# Changing a nanobody against a Haloarcula protein

A tyrosine on one of the target's helices stood out in this site, met by both CDR1 and CDR3 of the starting nanobody. The target was a halobacterial output domain-containing protein from Haloarcula. Nothing was measured: all structures and outcomes here were computed predictions.

Target sequence: MHIHSDESDEVDAERRYNRVLSAIYQQTSPMQRPGVTLETVCLTLVAHGSFERTGVKASLQAALDNDDAIAYKDEDGQLRFALLTDDSVDRLVAEYPEVADHDTIREYREDP

Starting nanobody: EVQLVESGGGLVQAGGSLRLSCVASGIGASLFAMAWYRQPPGNERDWVATILLRRIKYADSVKGRFTVSRDNAKNTLYLQMNSLEPEDTATYYCWDLFRQIWGQGTLVTVSS

Structure prediction before any mutation:
Amino acid sequence: MHIHSDESDEVDAERRYNRVLSAIYQQTSPMQRPGVTLETVCLTLVAHGSFERTGVKASLQAALDNDDAIAYKDEDGQLRFALLTDDSVDRLVAEYPEVADHDTIREYREDP
Amino acid sequence: EVQLVESGGGLVQAGGSLRLSCVASGIGASLFAMAWYRQPPGNERDWVATILLRRIKYADSVKGRFTVSRDNAKNTLYLQMNSLEPEDTATYYCWDLFRQIWGQGTLVTVSS
Repeated sequence: MHIHSDESDEVDAERRYNRVLSAIYQQTSPMQRPGVTLETVCLTLVAHGSFERTGVKASLQAALDNDDAIAYKDEDGQLRFALLTDDSVDRLVAEYPEVADHDTIREYREDP
Repeated sequence: EVQLVESGGGLVQAGGSLRLSCVASGIGASLFAMAWYRQPPGNERDWVATILLRRIKYADSVKGRFTVSRDNAKNTLYLQMNSLEPEDTATYYCWDLFRQIWGQGTLVTVSS
């Protein structure tokens, strides 16, 4: 049995990226702080055999680089990843005022 | 629970324009991560465009002719198709990337 071409690898990476964003979206509770931890994403995507942890971390980094997500530290000191949506940004700025000074947040709020 | 319904397909002459709509309905419906695909008669489904948060990407074959937009207040995704060619003849589907749901499709026929 063998694995097919580079096109297959690109499809897998795109699928992983979308699944990481979906995990952040679906696992974020409206009653809790915005975003989720890396462990939460990995429980959804790694522990059940879909992807590897290094790939998930690479997709998270890409999401930060693309300004699809932002990382912040919660009040317990845990690193969380939130999608950049109007709702997440409003909640982050309201609950974590230092986040409002982050370049990504300022740019999001200035750009329509 | 969430449903996608495409509309706006029909018969159009080459060089013409057509606007497709995809209405998302149901509890929790959202348009954060959506795509358009098309399936020409007798062929596989081909990617057309993706809108992911604020980023939009197009297949090379449609760049400059097709435009994706969304109206979050109406939960509607649009595909504006200009300068249509007979090769654009296909059933067009919207796809929710996060929920992995397809719409029923809408047929576009471009005649010479």

Numbering runs sequentially along each chain, not by an antibody scheme. Every change was made to the binder, starting from the best design so far, called the parent.

## Leucine in place of Phe32

Phe32 in CDR1 rested against target Tyr25 and Thr85. Assessing the change suggested better binding, and the variant became the parent. Leucine kept the same partners, so an aromatic ring appeared unnecessary, though the contacts did not explain the gain.

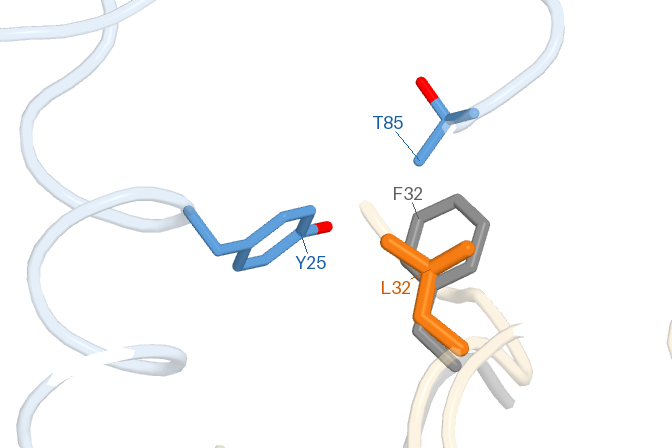
Leucine (orange) in place of Phe32 (gray), beside target Tyr25 and Thr85 (blue). In every panel, a dashed line is a polar contact in that particular model; the text counts only contacts that most of the models share.

## Asparagine in place of Ser30, leucine in place of Phe98, lysine in place of Arg99

Ser30 in CDR1 and Arg99 in CDR3 hydrogen-bonded to target Tyr25. Phe98 lay against target Leu21, Ser22, Tyr25 and Leu83, its backbone bonding to Gln26. With these changes present, the binder's hold was predicted to tighten, and all were carried forward.

Asn30 and Lys99 kept the bonds to Tyr25, and Lys99 also leaned against it. Leu98 traded packing against Ser22 for a backbone hydrogen bond, while binder Lys57 gained a salt bridge to target Glu14. No single change could be credited.

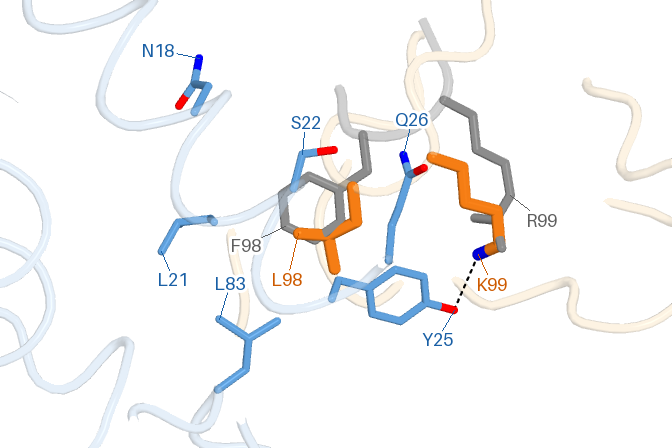
Leucine and lysine in place of Phe98 and Arg99, near target Leu21, Ser22, Tyr25 and Gln26.

## Asparagine in place of Leu97, valine in place of Lys99

In CDR3, Leu97 touched target Asn18 and Lys99 engaged target Tyr25. Given these changes, the model expected greatly diminished binding. Asn97 still reached Asn18, but Val99 had no lasting contact and the binder shifted. Its Asn30 also released Tyr25, suggesting that a looser grip on this tyrosine contributed.

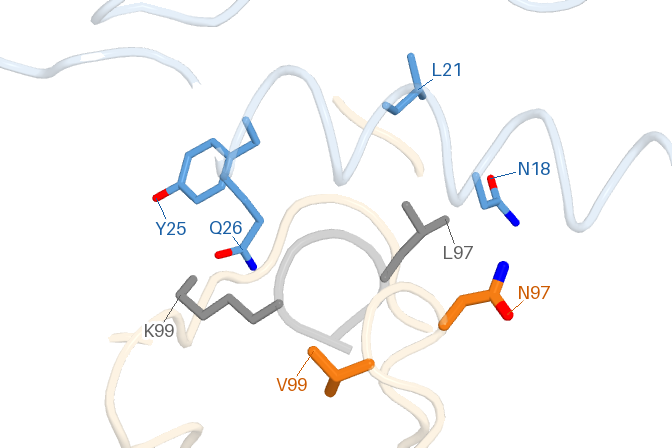
Asparagine and valine in place of Leu97 and Lys99, near target Asn18 and Tyr25.

## Asparagine in place of Gly28, valine in place of Arg54, serine in place of Arg55

Gly28 in CDR1 grazed target Tyr25. In CDR2, Arg54 hydrogen-bonded to the backbone of target Tyr108 and Asp111, while Arg55 touched target Asn66 and formed a salt bridge with Asp68. The predicted outcome was a large loss of engagement. The binder could not be placed reliably, perhaps because shorter, neutral side chains missed those polar partners.

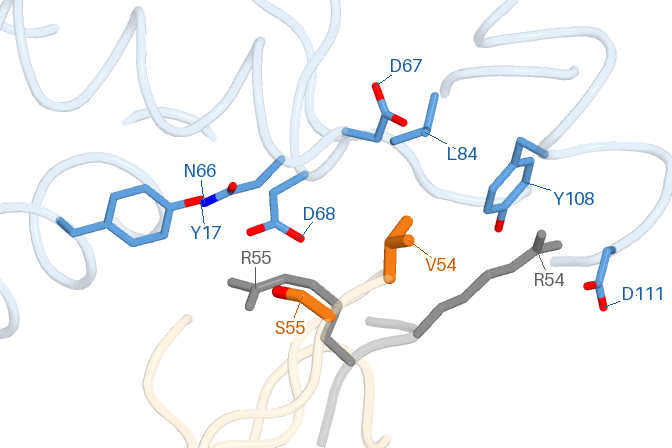
Valine and serine in place of Arg54 and Arg55, with target Asp68, Tyr108 and Asp111.

## Proline in place of Arg55, isoleucine in place of Leu98

Arg55 paired with target Asp68, and Leu98 sat among target Leu21, Tyr25 and Leu83. Bearing these changes, the binder was predicted to bind far less strongly. No dependable arrangement emerged. Proline restricts the backbone and isoleucine branches close to it, so either might have distorted its loop.

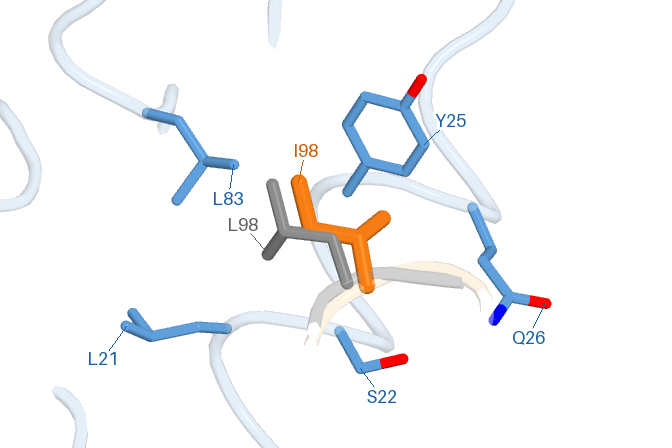
Isoleucine in place of Leu98, overlaid on the parent's pose, near target Leu21, Tyr25 and Leu83.

## Histidine in place of Arg55

Arg55 lay against target Asn66 and paired with Asp68. Here the change lowered predicted binding. Histidine hydrogen-bonded to Asp68 and the backbone of Asn66, but the salt bridge disappeared, as did binder Arg54's bond to target Tyr108. In this setting, the new bonds apparently fell short of compensating.

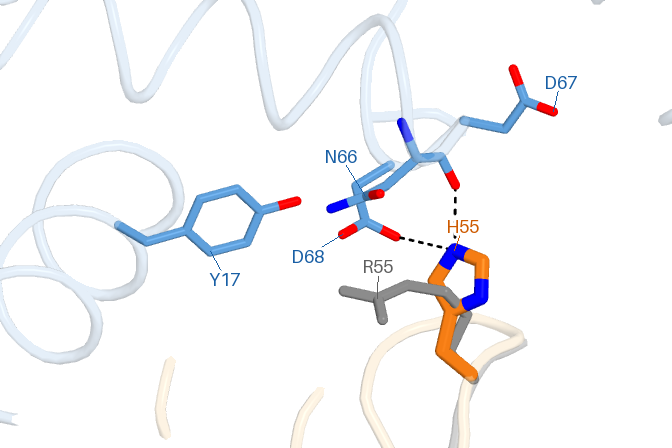
Histidine in place of Arg55, beside target Asn66 and Asp68.

## Lysine in place of Arg54

Arg54 rested on target Tyr108 and bonded to its backbone and that of Asp111. Modelling suggested essentially unchanged binding, and the parent was retained. Lysine preserved those contacts and also touched target Pro112, so either long, positive hydrogen-bond donor seemed to serve.

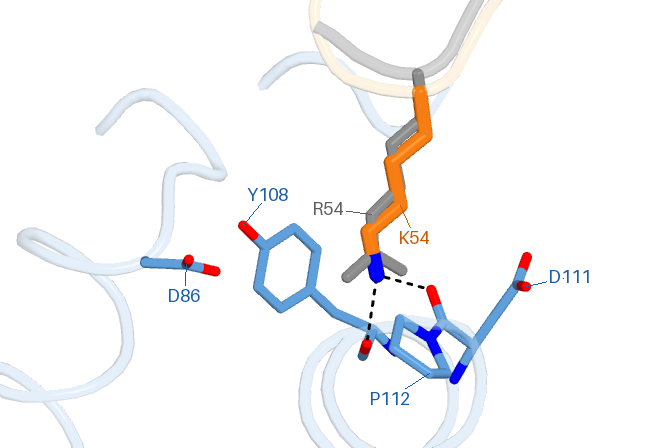
Lysine in place of Arg54, beside target Tyr108, Asp111 and Pro112.

## Proline in place of Leu53, leucine in place of Arg55, isoleucine in place of Leu98

Leu53 and Arg55 met target Asp68, while Leu98 covered the hydrophobic patch around target Leu21. With these changes, the binder's hold was expected to loosen sharply. Its position became uncertain, leaving no contacts to interpret, although leucine could not have reproduced arginine's polar interaction with Asp68.

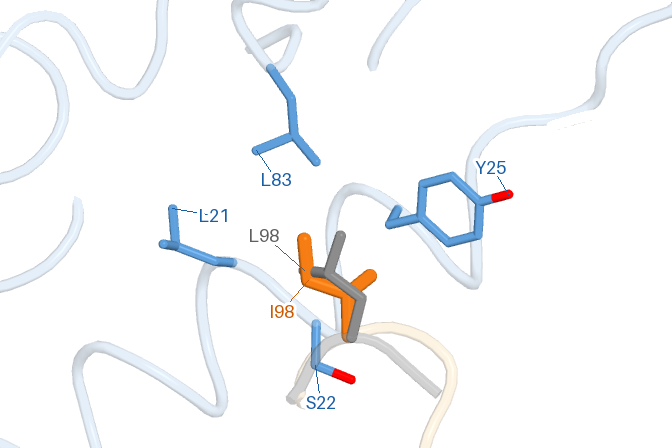
Isoleucine in place of Leu98, with target Leu21, Ser22, Tyr25 and Leu83.

## Glycine in place of both Asn30 and Arg55

Asn30 bonded to target Tyr25, and Arg55 engaged target Asn66 and Asp68. Given the glycines, the model expected much weaker binding. Neither maintained a contact, and binder Lys57 lost its salt bridge. Removing side chains probably sacrificed polar anchors while making the loops more flexible.

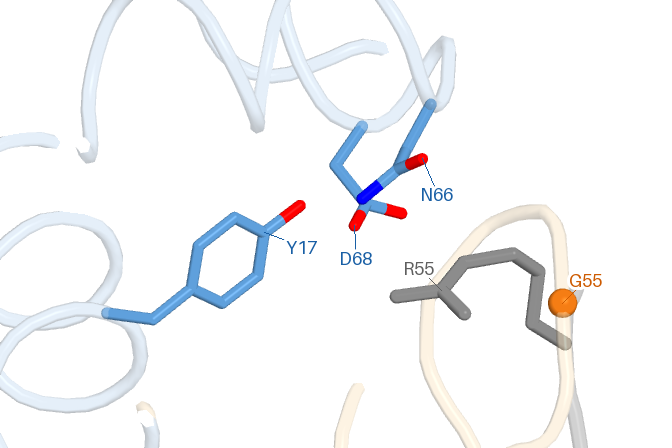
Glycine in place of Arg55, near target Asn66 and Asp68.

## Isoleucine in place of Leu32, phenylalanine in place of Leu53, tyrosine in place of Leu98

Leu32 and Leu98 both touched target Tyr25, and Leu53 touched target Asp68. The computed outcome was a large loss. Ile32 only brushed target Leu84, and Phe53 moved to target Tyr108. Tyr98 stayed on the hydrophobic patch but lost the backbone bond to target Ser22. The altered shapes may have fitted poorly together.

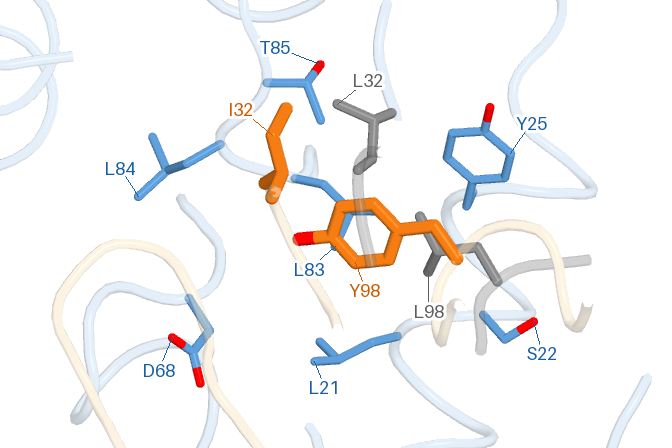
Tyrosine and isoleucine in place of Leu98 and Leu32, near target Tyr25, Leu83 and Leu84.

## Lysine in place of both Leu53 and Arg54, tryptophan in place of Leu98

Leu53 touched target Asp68, Arg54 held the target's C-terminal backbone, and Leu98 occupied the hydrophobic patch. Bearing these changes, the binder was predicted to bind far more weakly. It shifted: Trp98 extended to target Thr85, Lys53 met target Tyr108 and Asp111, and Lys54 scarcely reached Asp111. Since Lys54 alone had been tolerated, tryptophan's bulk or Lys53 was the likelier cause.

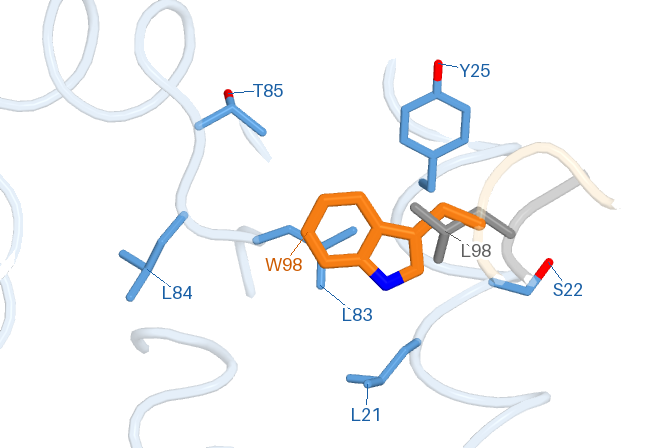
Tryptophan in place of Leu98, near target Leu21, Tyr25, Leu83 and Thr85.

## Glutamate in place of Arg54, threonine in place of Leu98

Arg54 bonded to target Tyr108 and Asp111, and Leu98 nestled against target Leu21 and Leu83. Here the changes lowered predicted binding steeply, leaving no trustworthy complex. Glutamate cannot donate hydrogen bonds to backbone carbonyls, and threonine offers less hydrophobic surface, so either could have contributed.

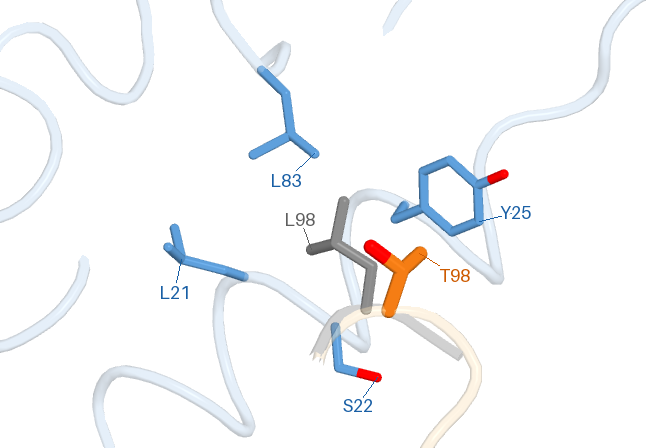
Threonine in place of Leu98, overlaid on the parent's pose, near target Leu21, Tyr25 and Leu83.

## Lysine in place of Leu97, phenylalanine in place of Leu98, arginine in place of Gln100

Leu97 touched target Asn18, Leu98 filled the patch, and Gln100 skimmed target Arg19, Ser22 and Gln26. Modelling suggested poorer binding. Lys97 made only glancing contacts, Phe98 lacked the backbone bond to Gln26, and binder Lys57 lost its salt bridge. Arg100 sat near Arg19, where like charges probably repelled.

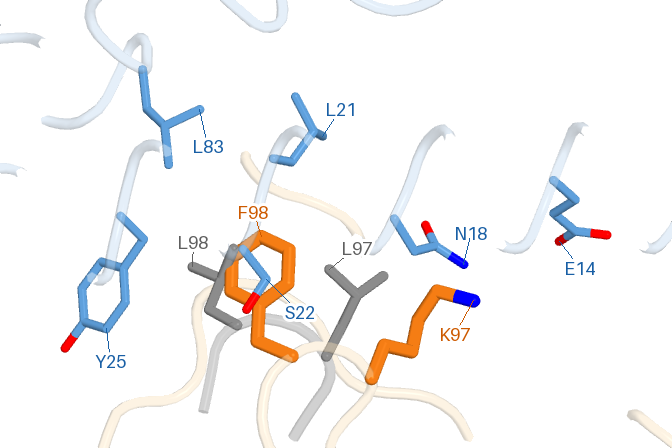
Phenylalanine and lysine in place of Leu98 and Leu97, near target Glu14, Asn18 and Tyr25.

## Proline in place of Lys57

Lys57 in CDR2 formed the salt bridge with target Glu14. With proline present, the hold was predicted to loosen. Pro57 hardly reached Glu14, and binder Asn30 and Leu52 lost contacts too. Both the missing charge and a constrained backbone may have mattered.

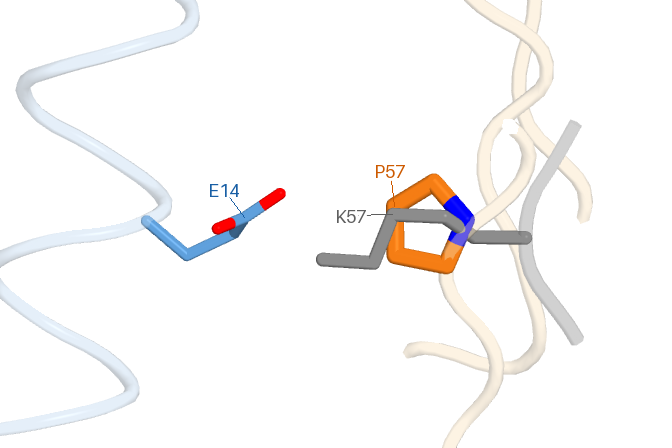
Proline in place of Lys57, near target Glu14.

## Glycine in place of Ala33, histidine in place of Arg55

Ala33 in CDR1 had no consistent target contact, while Arg55 met target Asn66 and Asp68. Given this pair, the model expected improved binding, and the variant became the parent.

His55 again hydrogen-bonded to Asp68 and the Asn66 backbone, but now also packed against Asn66, and binder Arg54 kept its bond to target Tyr108. Because histidine alone had done worse on the same parent, Gly33 made the difference, possibly by letting the loops settle differently. Glycine was not tried alone.

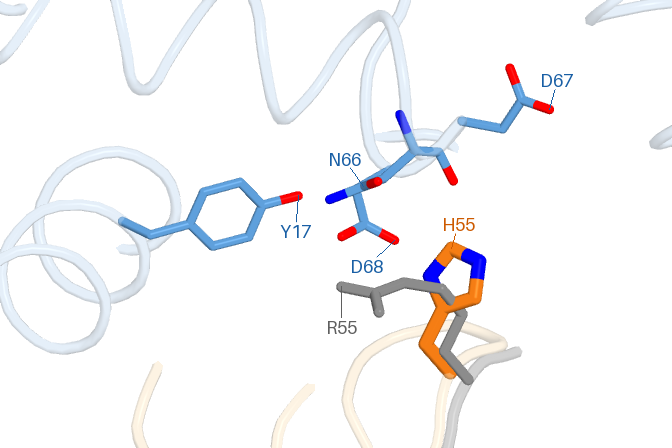
Histidine in place of Arg55, with target Tyr17, Asn66, Asp67 and Asp68.

## Isoleucine in place of Asn30, asparagine in place of Lys57

Asn30 bonded to target Tyr25, and Lys57 paired with target Glu14. The predicted outcome was a large loss of engagement. Ile30 touched Tyr25 without a hydrogen bond, Asn57 found no stable partner, and binder Leu98 lost its bond to target Gln26. Packing apparently could not replace the polar links.

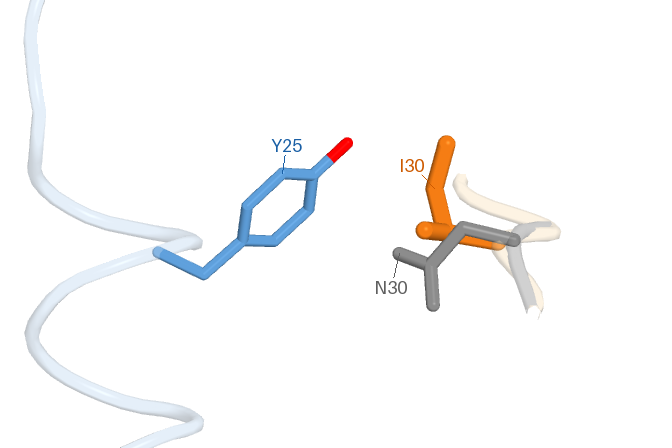
Isoleucine in place of Asn30, beside target Tyr25, with the parent overlaid on the new pose.

## Tryptophan in place of Arg54, isoleucine in place of Leu98

Arg54 held target Tyr108 and Asp111, and Leu98 lay among target Leu21, Tyr25 and Leu83. So changed, the binder was predicted to bind far less strongly. As with every Ile98 variant, its placement was unresolved, hinting that branching near the backbone fitted badly, though other changes were always present.

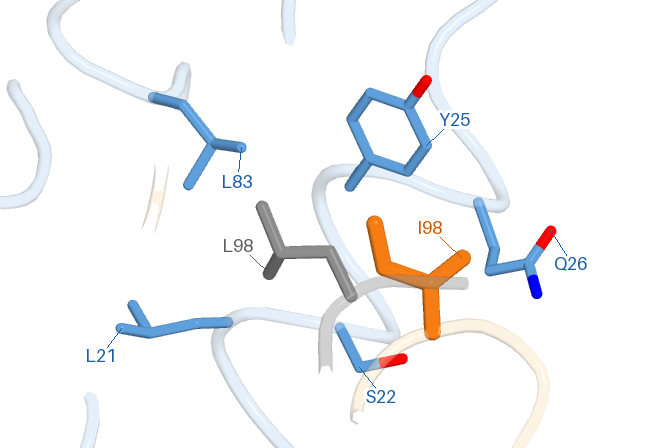
Isoleucine in place of Leu98, with target Leu21, Tyr25, Gln26 and Leu83.

## Glutamate in place of Lys99

Lys99 lay along target Tyr25 and hydrogen-bonded to it. Here the change lowered predicted binding. Glutamate kept both interactions, so the contacts did not explain the result. A negative charge may have been unwelcome on this generally acidic target.

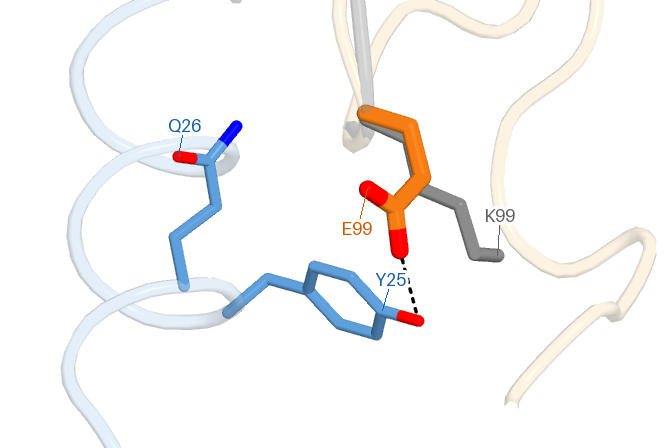
Glutamate in place of Lys99, beside target Tyr25 and Gln26.

## Lysine in place of Asn30, aspartate in place of Leu52

Asn30 bonded to target Tyr25, and Leu52 in CDR2 touched target Leu21. Modelling suggested much poorer binding, with no reliable placement. Burying aspartate against a leucine would probably be costly, but its effect could not be separated from lysine's.

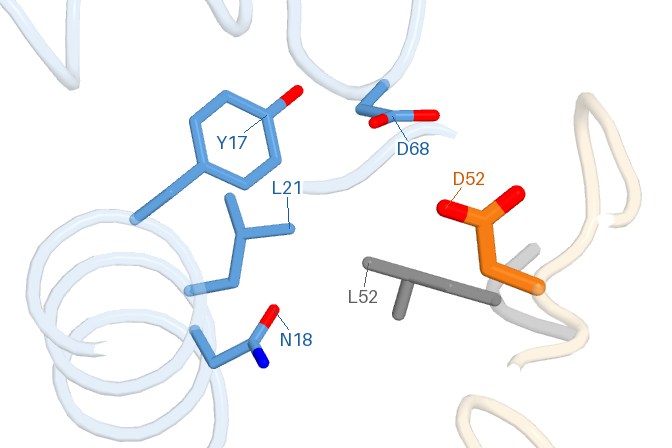
Aspartate in place of Leu52, overlaid on the parent's pose, near target Tyr17, Leu21 and Asp68.

## The final design and what the target wanted

The best design was the variant that introduced Gly33 with His55, inheriting Asn30, Leu32, Leu98 and Lys99. It was predicted to bind far better than the starting nanobody, with a confidently modelled interface.

Final nanobody: EVQLVESGGGLVQAGGSLRLSCVASGIGANLLGMAWYRQPPGNERDWVATILLRHIKYADSVKGRFTVSRDNAKNTLYLQMNSLEPEDTATYYCWDLLKQIWGQGTLVTVSS

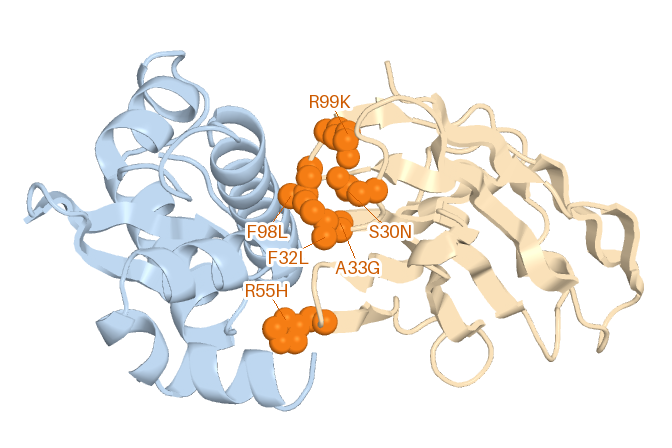
The final complex, with the target pale blue, the binder pale orange and side chains differing from the start as orange spheres.

The predictions favored surrounding target Tyr25 with hydrogen-bonding side chains at binder positions 30 and 99 and leucines at 32 and 98. Leu98 also covered target Leu21 and Leu83 while its backbone bonded to Ser22 and Gln26. Binder leucines 52, 53 and 97 supplied further packing.

In CDR2, they favored arginine or lysine at 54 for the backbone of target Tyr108 and Asp111, lysine at 57 for target Glu14, and a polar partner at 55 for target Asp68. Histidine there surpassed arginine only alongside Gly33.

They disfavored glutamate at binder position 99 and proline at 57. Less certainly, because the evidence came from combined changes, they argued against larger or beta-branched residues at 98, acids at 52 or 54, side chains unable to bond to Asp68 at 55, and positive charge near target Arg19.